User: Which surface of the S1 motif domain of Helicobacter pylori ribonuclease R does this nanobody cover?

Target: LELLEKEFLGVVLEVKDWVVVGLKEFIGLKVLVKTNKVFKPLEKVRVTITHADLILGQVRGEITERIKEHVS

Starting nanobody: QVQLQESGGGLVQAGGSLRLSCAASGTISSNDPMGWYRQAPGKERELVAGIMSAGNLYYADSVKSRFTISRDNAKNTVYLQMNSLKPEDTAVYYCAAVDWGPDFKTYWGQGTQVTVSS

Here is the predicted structure of the unmutated complex.
């Protein structure tokens, strides 16, 4: 699918067993990321989608970058 | 463009309550994640509470059950109700929003001081 192998900007929405990321480009689409790294809600991240099953509504991916938020 | 204006800070005795308000200008929608951060002197800014898309809520463990975040979409305002305040809650509190528009920027308010005395 055209979503695979692309990088997307997103925001961490929840942190449970999986990190849930909402994508900027597709409001309402949630990407599940299994990771041992620690993230917090409201962090901006870059993700790739590694598995998409649009019939089951399941989208999984990897966070490739944490976009640092800083007020200067 | 987005502007955030906090209000409601002040000096309060331990055990007391305050309600912070964050009025957002213009373009903020209920789909834009918003939150309250705080920063005490010598410490890193930390996320205290967040209100995400579809109304999902986040609270830091240190404030859970004592603080409540809410949003009034008609007034374009996010609130932080802070109850049972402790001296360790003393900090500058900042409102933040992520605008999901073309710029994908995080906007910050100027901050409001909350001081909790014993």

Reply: It covers the target strand from L9 to E14, the stretch from P41 to K44, and nearby residues including K24 and I27. The patch mixes hydrophobic side chains with charged ones. Numbering is sequential along each chain, rather than by an antibody scheme. All structures and binding effects here are computed, not measured.

User: Starting with the binder's CDR2, what does M52P do?

Reply: M52 rests against target L13 and L42. With proline, predicted binding is stronger, and this variant becomes the current lead. P52 keeps both contacts, so its rigid ring may offer the same hydrophobic fit with less flexibility to lose on binding.

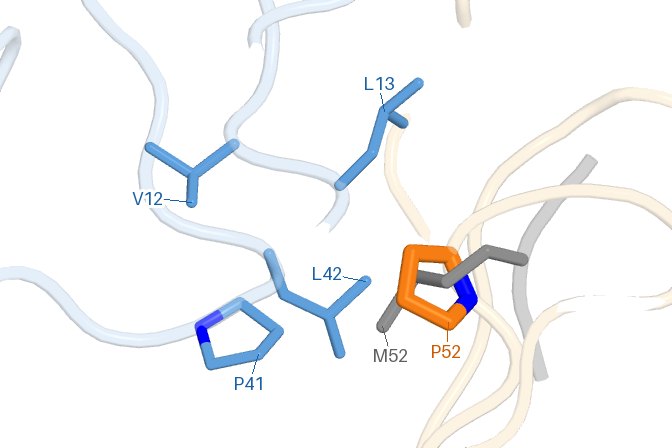
M52P near target L13 and L42, with the old side chain gray, the new one orange and target residues blue. In every panel, a dashed line is a polar contact in that particular model; the text goes by what most predictions agree on, which may be fewer bonds.

User: What about adding N56L and W100L?

Reply: In CDR2, N56 hydrogen-bonds to the backbone of target L13, while W100 in CDR3 lies against target V11 and G22 through K24. The pair strengthens predicted binding, and both mutations are carried forward. L56 packs against target L13 and E14, whereas L100 only grazes V11 and K24. Nonpolar packing at 56 may explain the gain, but neither mutation is tested alone.

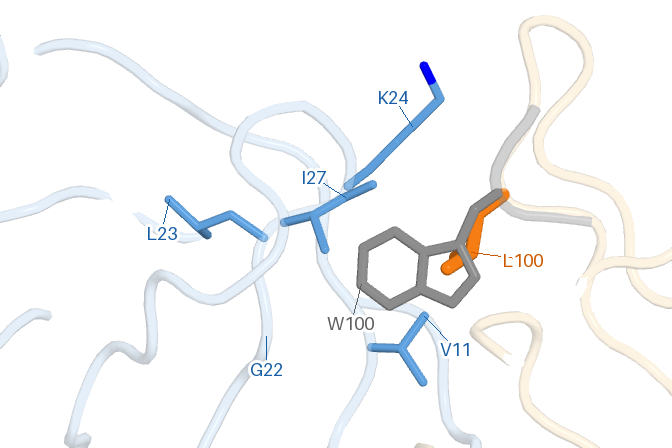
W100L beside target V11, G22, L23, K24 and I27.

User: And P52A, S53T and L100R together?

Reply: P52 contacts target L13 and L42, S53 brushes L13, and L100 skims V11 and K24. Predicted binding is much weaker, so the current lead stays. R100 gains packing and hydrogen bonds to the backbone of target L23 and I27, but A52 loses L42, T53 makes no lasting contact, and binder F104 loses target V11. The new bonds may not repay the lost hydrophobic packing.

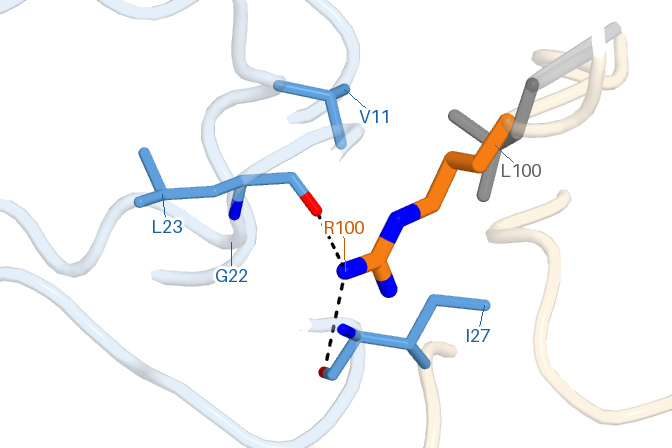
L100R with target V11, G22, L23 and I27.

User: What happens with Y58F?

Reply: Y58, in CDR2, sits against target P41. Predicted binding is about the same, and tyrosine stays. F58 keeps the contact, suggesting that the ring matters more than the hydroxyl.

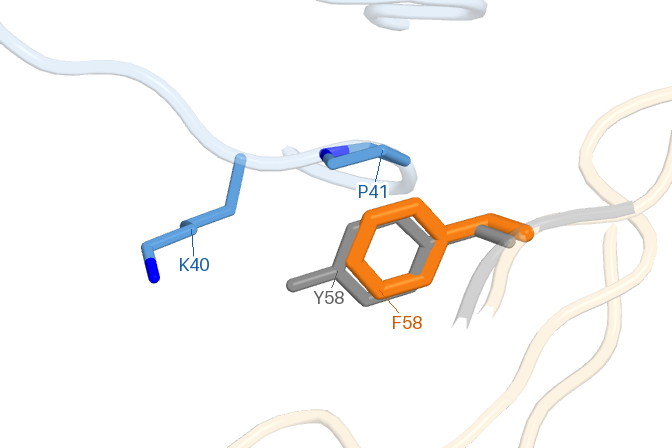
Y58F next to target K40 and P41.

User: How does N31F in CDR1 fare?

Reply: N31 has no consistent target contact here. The mutation leaves predicted binding essentially unchanged and is not kept. F31 finds no partner either, and the contacts gained and lost elsewhere may offset each other.

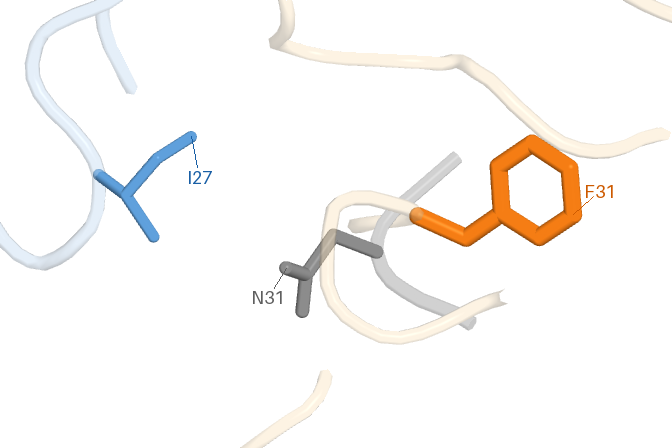
N31F with target I27.

User: What about L100M?

Reply: L100 only grazes target V11 and K24. Predicted binding holds level, so leucine remains. Methionine packs more fully against both, but that extra contact apparently adds little.

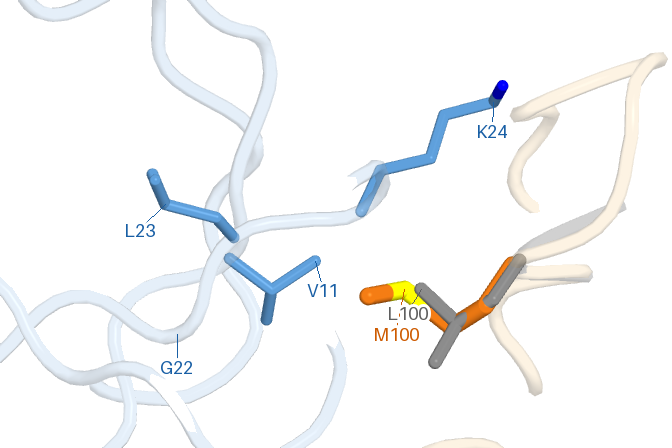
L100M near target V11, G22, L23 and K24.

User: And M34V, A54P and V98I?

Reply: M34 in CDR1 brushes target L42, A54 in CDR2 has no steady partner, and V98 in CDR3 contacts target K44. This variant has stronger predicted binding and becomes the current lead, with all three mutations. I98 reaches target V11 and L42 as well as K44, and framework L47 gains contact with target L42. V34 still only brushes L42, and P54 stays clear of the target. Isoleucine's extra carbon plausibly fills a hydrophobic gap, though the other two mutations could help by shaping the loops.

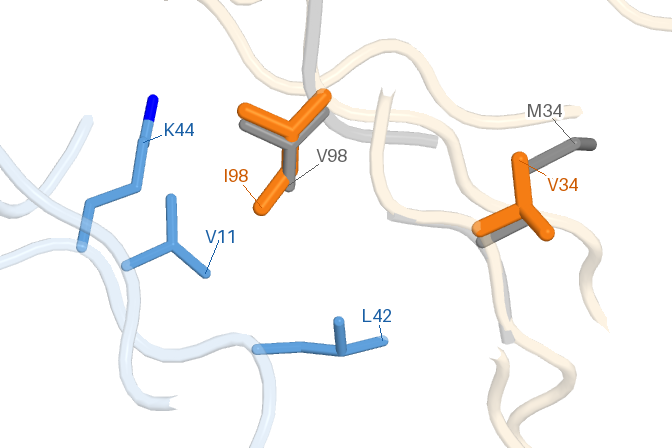
V98I and M34V with target V11, L42 and K44.

User: What do L56F, I98L and T106I do?

Reply: L56 lies on target L13 and E14, I98 spans V11, L42 and K44, and T106 in CDR3 hydrogen-bonds to K44. Together the mutations weaken predicted binding greatly and are dropped. F56 adds contact with target K30, but L98 loses L42, and I106 trades its hydrogen bond for packing against E69. Binder F104 also loses target V11. Leucine's different branching and the missing hydroxyl at 106 are both plausible causes.

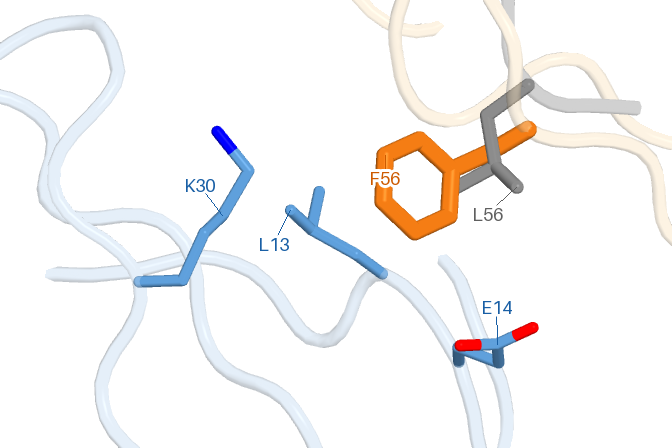
L56F beside target L13, E14 and K30.

User: How does Y58F behave in the current lead?

Reply: Y58 still rests on target P41. Again there is no clear change in predicted binding, and tyrosine is retained. Phenylalanine makes the same contact, so the hydroxyl looks dispensable here too.

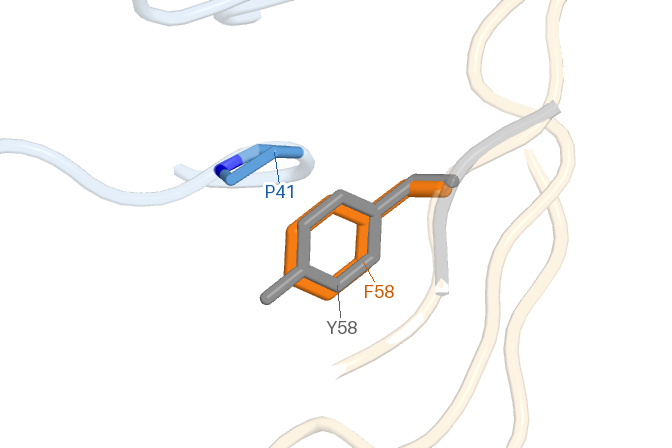
Y58F against target P41.

User: And Y58G?

Reply: This removes the ring that meets target P41. Predicted binding is weaker, and the mutation is discarded. G58 has no stable contact, and binder L47 loses target L42, so the ring probably supports neighboring packing as well as its own.

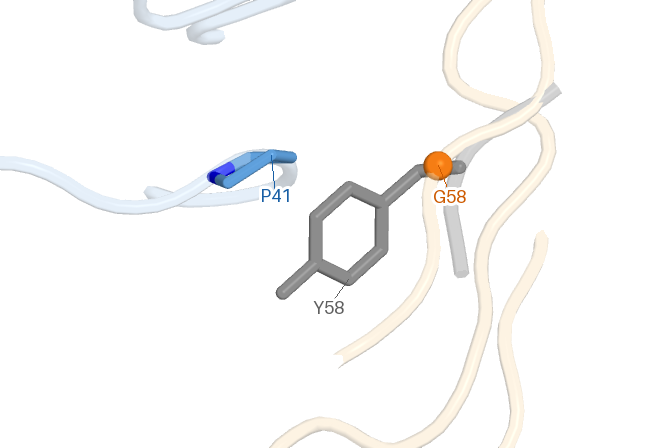
Y58G near target P41.

User: What about Y58K, I98E and T106N?

Reply: Y58 covers target P41, I98 contacts V11, L42 and K44, and T106 hydrogen-bonds to K44. The variant is set aside, with far weaker predicted binding. It has no reliably predicted placement on the target, so its contacts cannot be read. Putting charges at two hydrophobic contacts is a likely problem, since burying a charge costs its hydration.

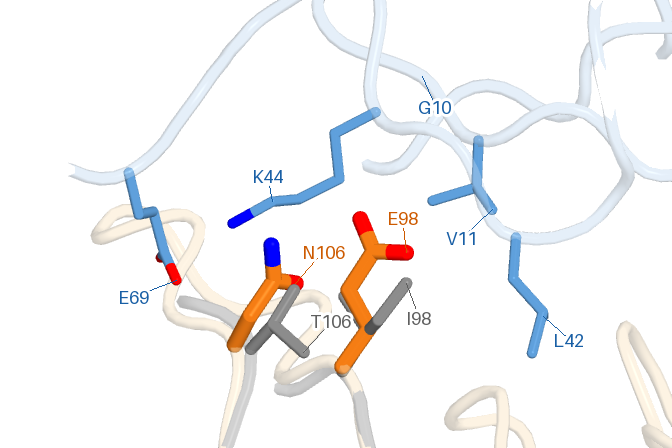
I98E and T106N laid onto the earlier design's pose, with target V11, L42, K44 and E69.

User: How do L56M and Y58I fare together?

Reply: L56 packs against target L13 and E14, and Y58 against P41. Weaker predicted binding leaves the current lead in place. Both new residues keep those partners, but binder L47 loses target L42, as it does with Y58G. Position 58 may need a broad ring, although M56 could share the blame.

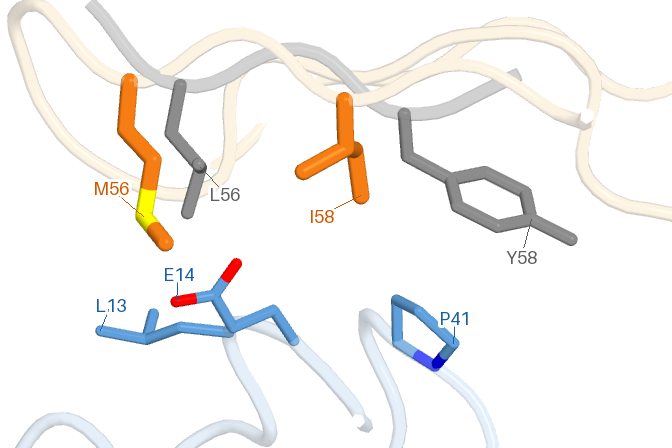
L56M and Y58I with target L13, E14 and P41.

User: And V34A, I98T and L100F?

Reply: V34 brushes target L42, I98 bridges V11, L42 and K44, and L100 skims V11 and K24. Predicted binding becomes much weaker, and none is kept. A34 still brushes L42 and F100 packs against V11 and K24, but T98 retains only K44. Losing both hydrophobic partners to a smaller, polar side chain is a likely cause, though it is not isolated.

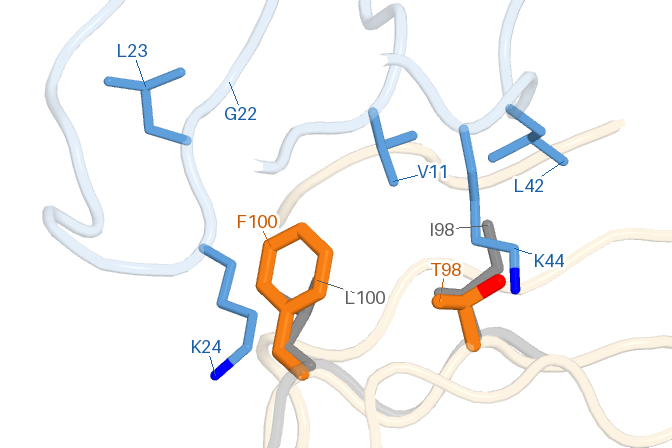
L100F and I98T near target V11, K24, L42 and K44.

User: What does N31F do in the current lead?

Reply: Here N31 lies against target I27. Predicted binding hardly differs, so asparagine stays. F31 touches the same residue, and a larger hydrophobic side chain seems to offer no advantage.

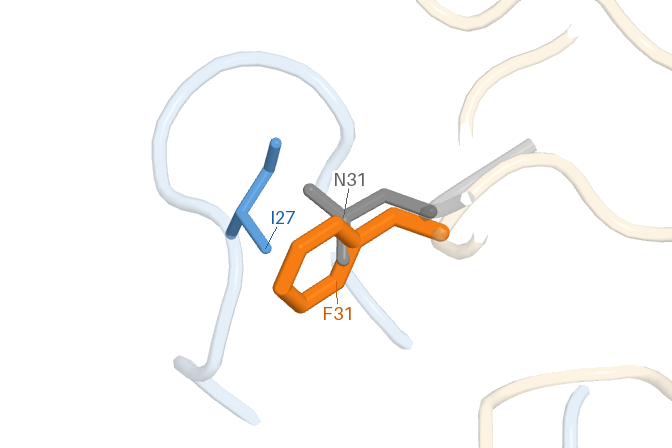
N31F beside target I27.

User: What about I98Y with K105Y?

Reply: I98 sits among target V11, L42 and K44, while K105 in CDR3 just reaches K44. The pair gives much weaker predicted binding and is not adopted. Y98 keeps all three partners and hydrogen-bonds to the backbone of target L42, while Y105 remains peripheral. Binder P33 gains contact with target L42, but framework Y37 loses it. The bulky ring at 98 may disturb the fit, although the contacts do not clearly explain so large a drop.

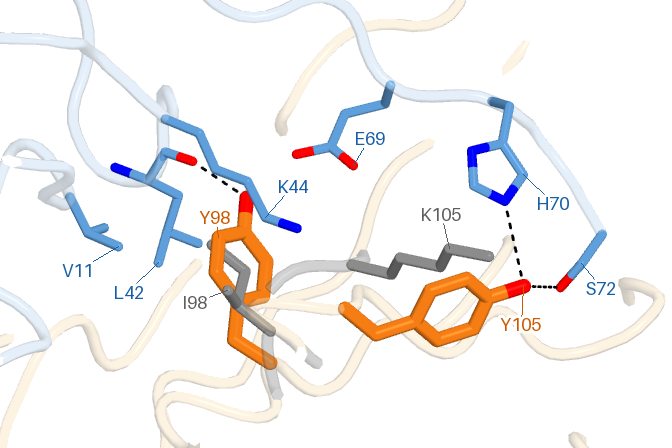
I98Y and K105Y with target V11, L42, K44 and E69.

User: And L56G?

Reply: L56 covers target L13 and E14. With glycine, predicted binding is weaker, so leucine stays. G56 holds neither contact, which suggests that leucine's packing contributes, though glycine may also loosen the loop.

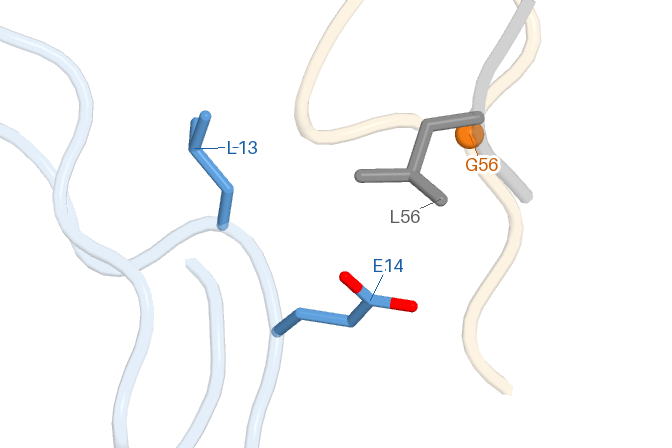
L56G near target L13 and E14.

User: What happens with G55D?

Reply: G55, in CDR2, has no regular target partner. Predicted binding is similar, and glycine is retained. D55 only grazes target K30, probably too loosely for the opposite charges to help.

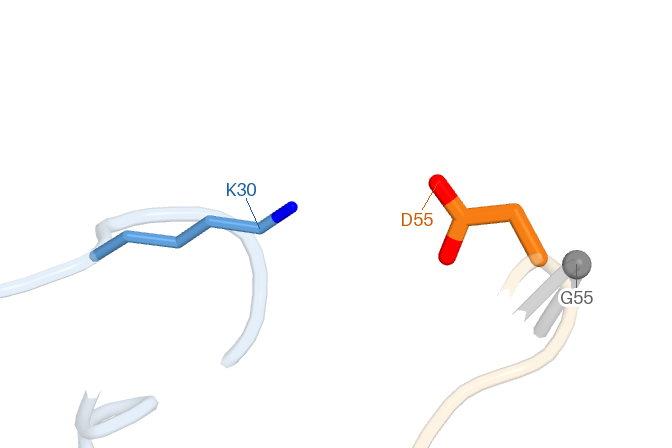
G55D with target K30.

User: How about I28L?

Reply: I28, in CDR1, makes no steady contact with the target. The mutation has no evident effect on predicted binding and is not kept. L28 also stays clear, as expected for a similar side chain outside the interface.

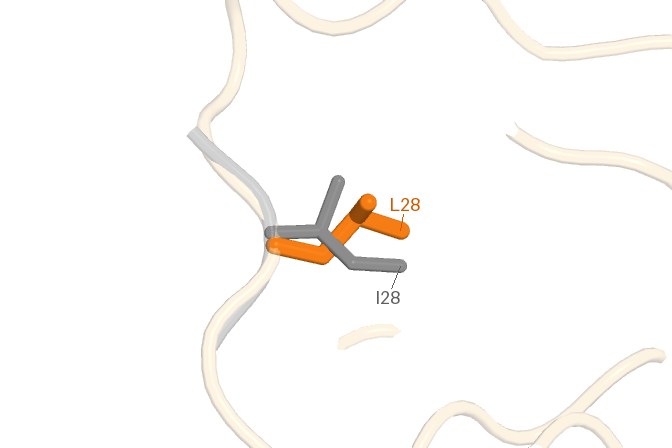
I28L, with no target residue close enough to draw.

User: And V34W, F104Y and K105F?

Reply: V34 brushes target L42, and K105 brushes K44. F104, in CDR3, nestles among target L9, G10, V11, K24, K44 and I67, with a backbone hydrogen bond to K44. Predicted binding is weaker, and the current lead stands. Y104 adds hydrogen bonds to the backbone of target G10 and V45, but both it and binder I98 lose target V11. W34 and F105 make only glancing contacts. The hydroxyl may shift the ring away from V11, though the other mutations could contribute.

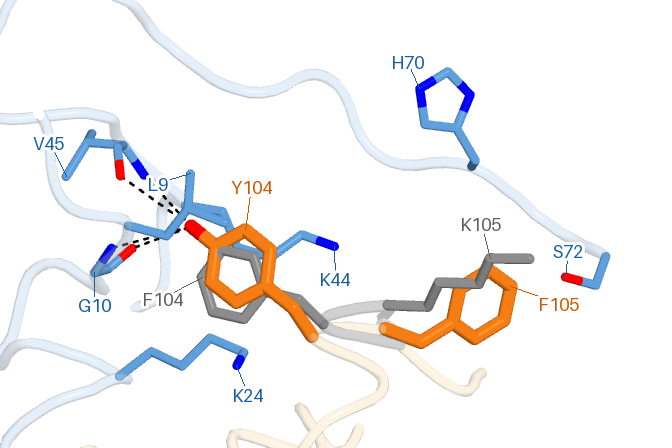
F104Y and K105F with target L9, G10, K24, K44 and V45.

User: Which design is best overall?

Reply: It is the variant carrying M34V, M52P, A54P, N56L, V98I and W100L. Its predicted binding is far stronger than the starting nanobody's, with moderate confidence in the modelled interface.

Final nanobody: QVQLQESGGGLVQAGGSLRLSCAASGTISSNDPVGWYRQAPGKERELVAGIPSPGLLYYADSVKSRFTISRDNAKNTVYLQMNSLKPEDTAVYYCAAIDLGPDFKTYWGQGTQVTVSS

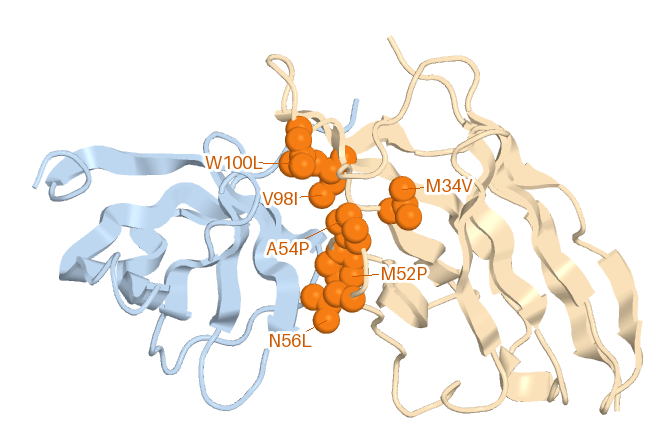
The whole final complex, with the target pale blue, the binder pale orange and side chains that differ from the start as orange spheres.

User: What does this target want from a binder?

Reply: The predictions favor well-fitted hydrophobic side chains over target V11, L13, P41 and L42. Single mutations support proline at binder position 52, leucine over glycine at 56, and an aromatic ring at 58. The best design also has I98 bridging target V11, L42 and K44, F104 among L9, G10 and V11, and T106 hydrogen-bonding to K44, though evidence for these three comes from combined mutations. Binder P33, Y37 and L47 complete the packing.

The mutations tried at binder 28, 31 and 55 matter little, and 100 accepts leucine or methionine. The predictions argue against glycine at 56 or 58 and, less directly, against charged, polar or bulky replacements at 98. Extra hydrogen bonds do not rescue predicted binding in the variants that also lose packing against target V11 or L42.